Designing a helical minibinder against a bacterial helix-turn-helix regulator

The site on this bacterial helix-turn-helix transcriptional regulator poses a problem of mixed chemistry. Its helices expose leucines, methionines and phenylalanines among arginines and glutamates, so a binder has to cover greasy surface while accommodating charges of both signs.

The target sequence, possibly one domain of the protein: MRRRAEGGVEHAPRTQRSPHFGRTPNYAHERLDTAFTALSDPTRRGILECLGRRDASITELADDFGMTLTGVKKHVRILEAAGLVTTRKVGRVRTCALGRRHLDVEAEWMDKHRQMLEARMDRLGAFLERSKGNES

The starting binder, with 73 residues and two helices: KKKKKKKKSEEEQEEFKEIFLEELMELYLTIMNFFSILDAAAAVGSPKVRKKLAEIKTPVKKKFIKLVEAFLQ

Modelled complex:
């Protein structure tokens, strides 16, 4: 829809200037932030767990979670925007299912952060060892 | 012939410990925030994602514990 014509992530000229390099991983950061925002709400986590067991309509989710249809639609829209849910409007009913984005990309990004944290801890450990080696 | 030298060395060691402890606390908060994000992602319920995210947490937790143990010695 709106982003289709603008397709690719940083499709538009990456007009970042200054020390930002223009090719910063801002899109990956915003995607991770979007996923985290979607997952930070306990109701949305519950909806995903429910959809992990079986597809469900908006009405079924509203009943299960004691919410209005409007409230559920808001949550589903957030989850769909994050790629965690898809909906199908096949005729009479709008059915929600887990999205094709199973957080594989996000998990790889999180593993990159793991590597950065380990490197930081290695540096701190080296500093600590040098400090203790001066004790004798 | 007092313990001036030893007391001064102890003050320098205490200053190092305080500065290092501050770095450890900031690192701990960073790790806890990262783990909170991992936990939220794992709540999605996908067994594959849960397993991968658990494998991400293990080496970080292990290294941090070792770092804290080394500091406390």
């Amino acid at each position: 829809m709106r982003r289709r014509a603008e397709g690719g992530v940083e499709h538009a000229p990456r007009t970042q200037r200054s020390p930002h390099f223009g090719r910063t991983p801002n899109y990956a950061h915003e995607r991770l932030d979007t996923a985290f925002t979607a997952l930070s709400d306990p109701t949305r986590r519950g909806i995903l767990e429910c959809l992990g067991r079986r597809d469900a309509s908006i009405t079924e989710l509203a009943d299960d979670f004691g919410m209005t249809l409007t409230g559920v639609k808001k949550h589903v829209r957030i989850l769909e925007a994050a790629g965690l849910v898809t909906t199908r409007k096949v005729g009479r009913v709008r059915t929600c299912a887990l999205g094709r984005r199973h957080l594989d990309v996000e998990a790889e990004w999180m593993d990159k952060h793991r590597q950065m944290l380990e490197a930081r801890m290695d540096r701190l450990g080296a500093f600590l060892e040098r400090s203790k080696g001066n004790e004798s | 012939k007092k313990k001036k030298k030893k007391k001064k060395s102890e003050e320098e060691q205490e200053e190092f410990k305080e500065i290092f402890l501050e770095e450890l606390m900031e690192l701990y908060l960073t790790i806890m925030n990262f783990f909170s994000i991992l936990d939220a992602a794992a709540a999605v319920g996908s067994p594959k994602v849960r397993k991968k995210l658990a494998e991400i947490k293990t080496p970080v937790k292990k290294k941090f514990i070792k770092l804290v143990e080394a500091f406390l010695q």

Every structure here, and every gain or loss in binding, is a computational prediction and has not been measured by experiment. Each variant is made from the parent, meaning the best design so far.

The first variant combines F16D and F71L. In the parent, binder F16 lies against target L128 and S131, and binder F71 also meets L128. The calculation is indifferent to the pair. D16 finds no lasting partner and L71 only grazes L128, while binder I31 picks up target M121. These two rings may contribute little, or the new contact may offset their loss.

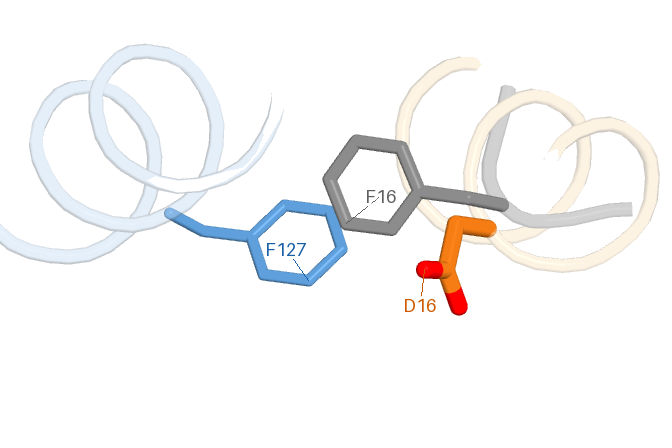
F16D near target F127, with the old binder overlaid on the new pose; the old side chain is gray, the new one orange and target residues blue. Dashes in these pictures mark polar contacts in a single prediction; the description keeps to bonds found in a majority of the models.

Next come A40T and K48G. Binder A40 rests on target L39, while K48, in the binder's second helix, has no regular partner. Predicted stability is about the same. The threonine keeps L39 and also reaches target R45 and L48, so there seems to be room for a slightly larger side chain.

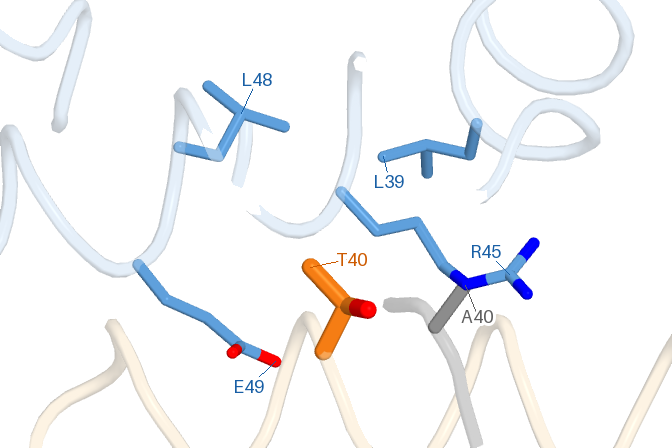
A40T among target L39, R45, L48 and E49.

K48I changes that same unengaged lysine alone and is computed to be neutral. The isoleucine also stays clear of the target, which probably explains the indifference.

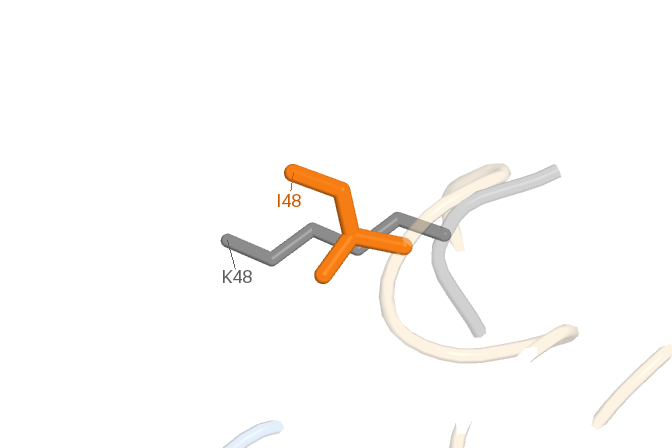
K48I, with the old binder overlaid on the new pose and no target residue close enough to draw.

N33E replaces a first-helix asparagine that makes no persistent contact with the target. This change is favored by the calculation, and the variant becomes the parent. E33 brushes target S40 and R45. A carboxylate near an arginine plausibly adds electrostatic attraction, although the model shows no settled salt bridge.

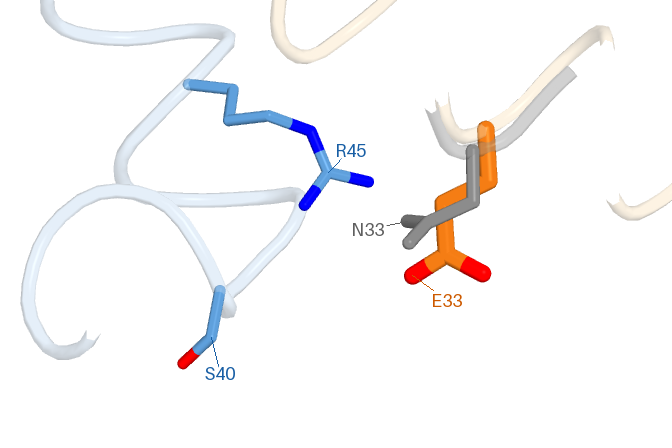
N33E beside target S40 and R45, with the old binder overlaid on the new pose.

T30W arrives with I56V. Binder T30 lightly touches target L117 and R120, and I56 sits against target M110, D111 and R114. The pair is predicted to destabilize the complex. W30 spreads over target F21, H113, L117 and R120 and hydrogen-bonds to H113, while V56 loses M110. The cost could lie in uncovering that methionine or in accommodating the indole; either way, added contacts do not guarantee a predicted gain.

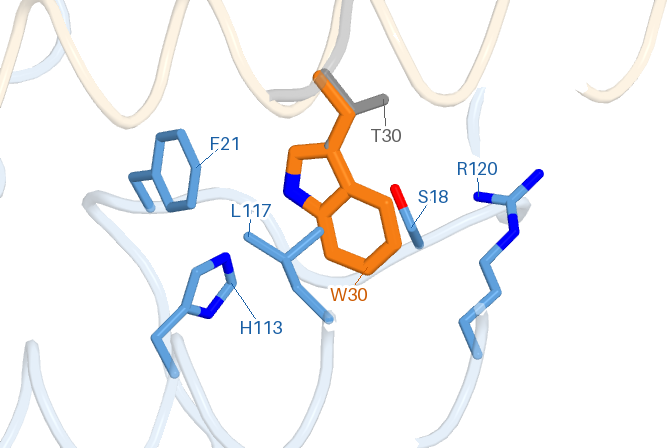
T30W with target S18, F21, H113, L117 and R120.

F34Y and S46Y introduce two tyrosines. Binder F34 nestles among target M110, H113, R114 and L117, while S46, in the loop, skims target H102. The result is computed to be unfavorable. Y34 keeps its neighbors and hydrogen-bonds to the backbone of M110 and R114, and Y46 leans on H102. Burying a hydroxyl may cost more than those bonds repay, but the loop change could equally be responsible.

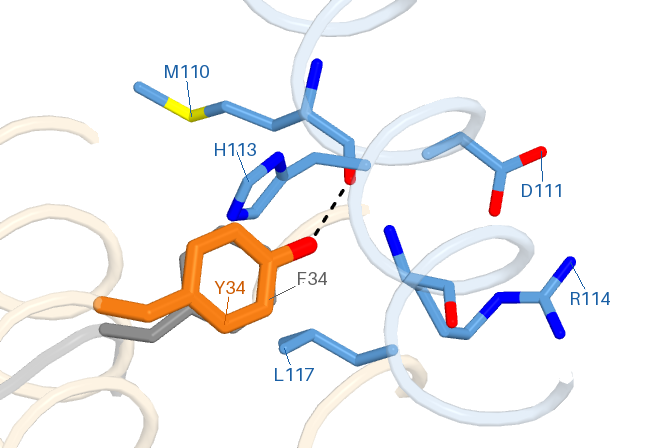
F34Y among target M110, D111, H113, R114 and L117.

F16K and L53N replace the ring beside target L128 and S131 and a leucine that covers target A107 and M110. The calculation disfavors this variant. K16 shifts to target F127 and N53 disengages, although binder L24 gains target L124. Lost hydrophobic cover on M110 is a reasonable suspect, since F16 was given up earlier without a net penalty, but the two changes are not separated.

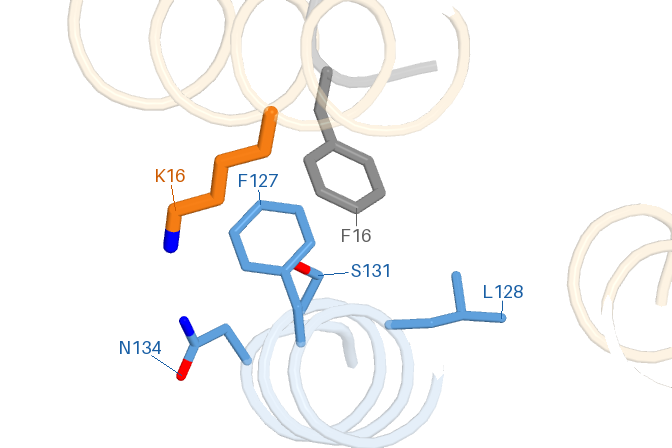
F16K with target F127, L128, S131 and N134.

A40W changes an alanine that, in the current parent, lies against target R45 and L48. It is predicted to destabilize the complex severely. The tryptophan contacts target F36 and R45 and no longer meets L48. A space that accepts threonine is probably too tight for an indole.

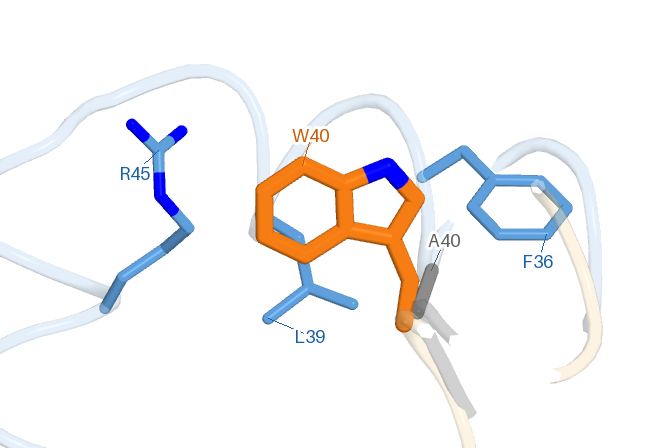
A40W near target F36, L39 and R45, with the old binder overlaid on the new pose.

F16E is paired with V49I. Binder F16 again starts against target L128 and S131, and V49 touches target L103 and D104. The calculation finds little difference. E16 meets target F127 and hydrogen-bonds to S131, while I49 retains only L103. Position 16 apparently need not be aromatic.

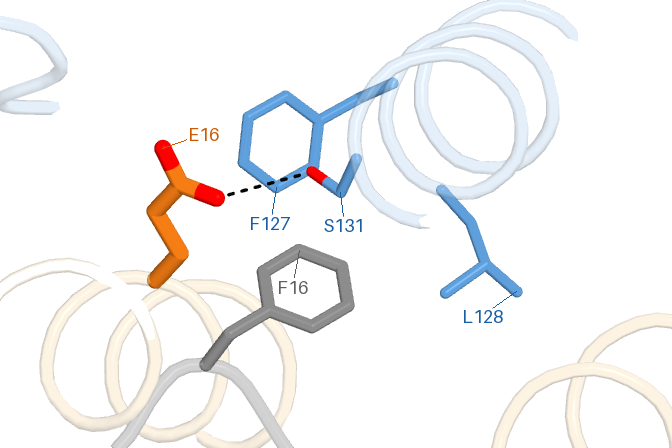
F16E beside target F127, L128 and S131.

E12Q and D39N turn two binder acids into amides. E12 has no stable target contact, whereas D39 lies close to target E49. Together they are predicted to stabilize the complex, and both join N33E in the parent. Q12 remains unengaged, and N39 just reaches E49. Relief of repulsion between two carboxylates is the likeliest explanation, though neither change is tested alone.

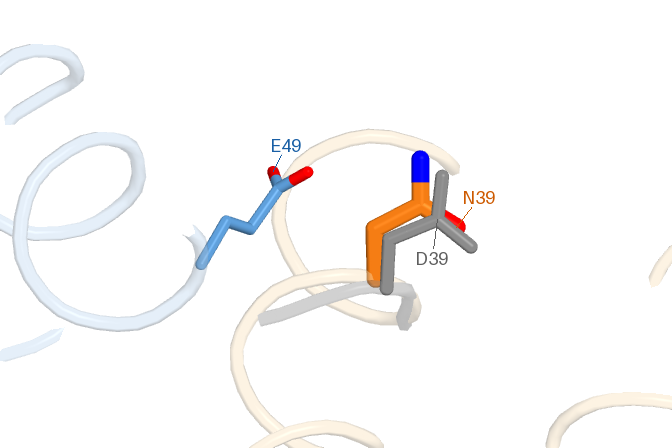
D39N beside target E49.

L27I comes with T30D. Binder L27 lies across target R120 and M121, and T30 sits at the edge of L117 and R120. The computed effect is negligible. I27 keeps the leucine's partners and D30 forms a salt bridge to R120. Binder L24, I31 and F34 also gain target L124, M121 and F21, respectively. The contacts do not explain why this brings no benefit.

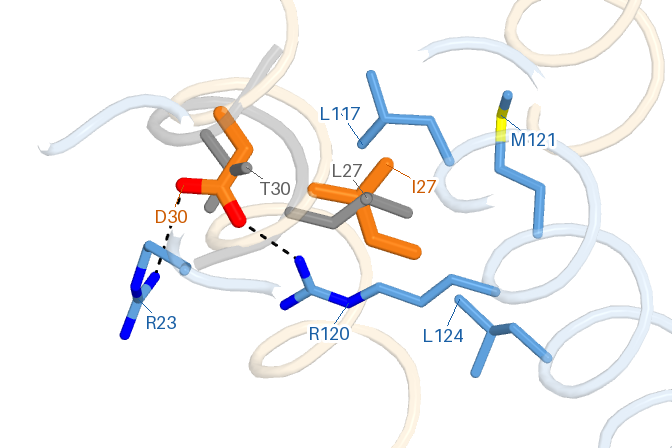
L27I and T30D with target R23, L117, R120, M121 and L124.

T30D alone alters the same threonine near target L117 and R120, and is neither favored nor disfavored by the calculation. D30 again pairs with R120, and binder I31 gains target L117 and M121, but binder E23 and E26 lose their own salt bridges to R120. Here the arginine appears simply to trade partners.

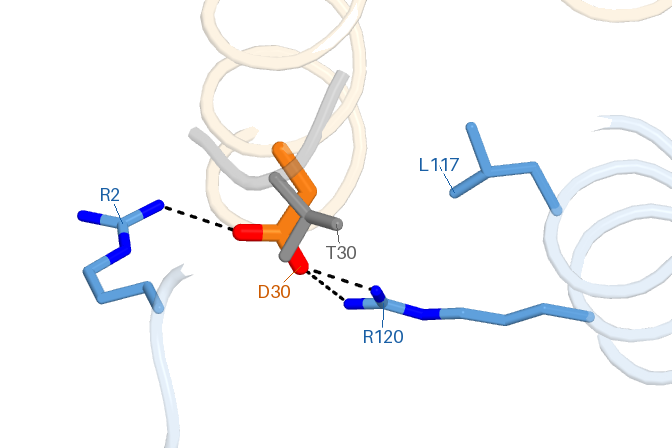
T30D with target R2, L117 and R120.

P47G removes a proline at the start of the binder's second helix, out of steady contact with the target. Predicted stability hardly moves. The glycine is equally unengaged, consistent with a position outside the interface.

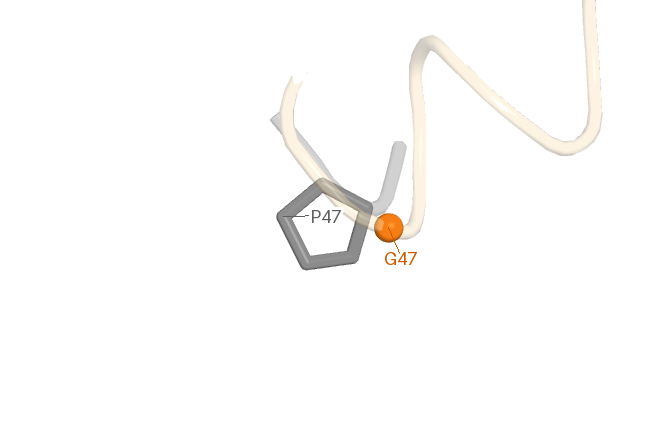
P47G, with no target residue near enough to draw.

S36G removes a binder serine that lies against target R45 and hydrogen-bonds to it. The change is disfavored by the calculation. G36 has only glancing contact with target R45 and E49, and binder A40 loses target L48. The missing hydrogen bond probably matters, as may glycine's poor helix propensity.

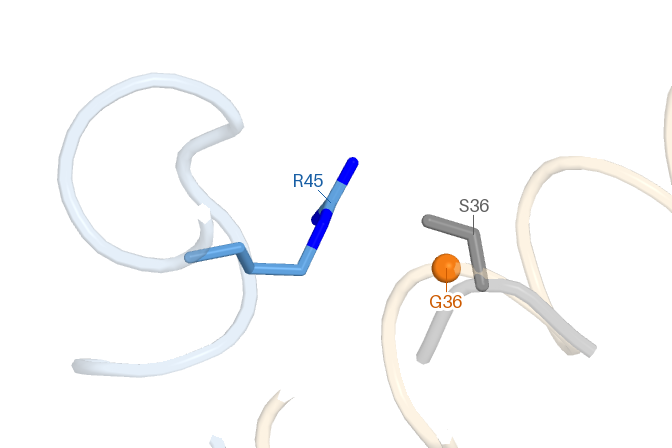
S36G beside target R45.

T30N and S36R alter the threonine near target L117 and R120 and the serine bonded to R45. This variant is computed to be strongly unfavorable. N30 merely skims R120, while R36 places positive charge beside R45. Binder I37, A40 and V44 lose target R45, L48 and L84, respectively. Repulsion and bulk may be prying this patch apart, although T30N could contribute.

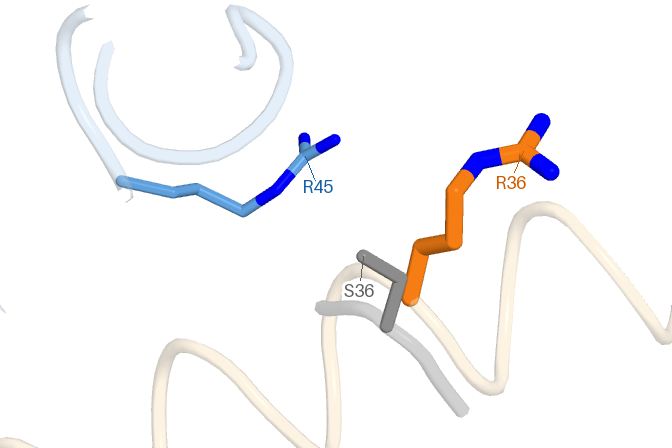
S36R beside target R45.

K17R and S36K change a binder lysine with no regular target partner and the same serine at target R45. The calculation heavily disfavors the combination. R17 stays unengaged. K36 touches R45 but brings like charges together, and the same neighboring contacts disappear, though binder V44 gains target L98. The resemblance to the arginine variant suggests that a long cation at position 36 is the shared problem.

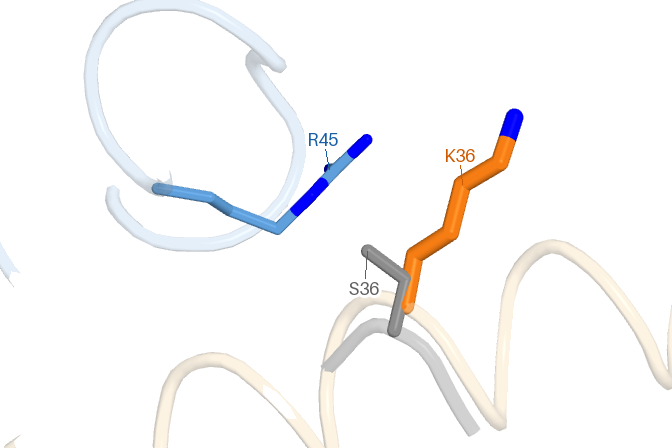
S36K beside target R45.

The best design overall carries E12Q, N33E and D39N. It is strongly favored over the start by the calculation, and its interface is predicted with confidence.

Its sequence: KKKKKKKKSEEQQEEFKEIFLEELMELYLTIMEFFSILNAAAAVGSPKVRKKLAEIKTPVKKKFIKLVEAFLQ

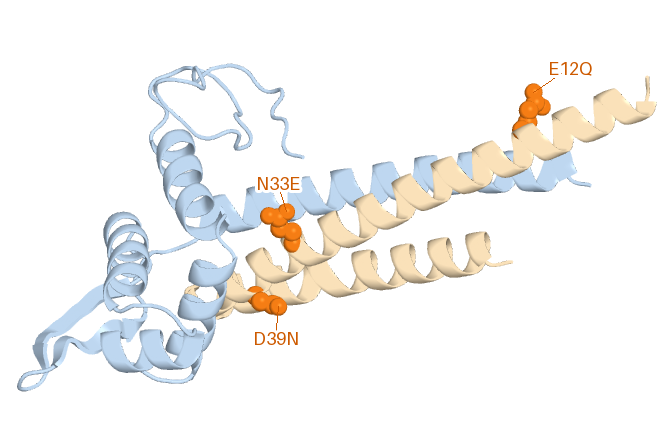
The whole final complex, with the target pale blue, the binder pale orange and side chains that differ from the start as orange spheres.

The predictions favor a binder with a long hydrophobic face. In the model, binder F34, L38, A41, L53 and I56 surround target M110; L27, F64 and L67 cover target M121; F20 meets target L124 and L128; and V44 and V49 meet target L103. Many of these are never varied, but variants that make 34 or 53 more polar, or shorten 56, are disfavored, each alongside a second change. The rings at 16 and 71 seem more negotiable. Binder K63 pairs with target D122, and target R120, already served by binder E23 and E26, offers no predicted gain for another acid.

The clearest preferences lie around target R45 and E49. There the predictions favor a glutamate at binder position 33, a small hydrogen-bonding residue such as serine at 36, probably a neutral amide at 39, and a small side chain at 40. They argue against glycine or positive charge at 36, a bulky ring at 40, and an acid facing target E49.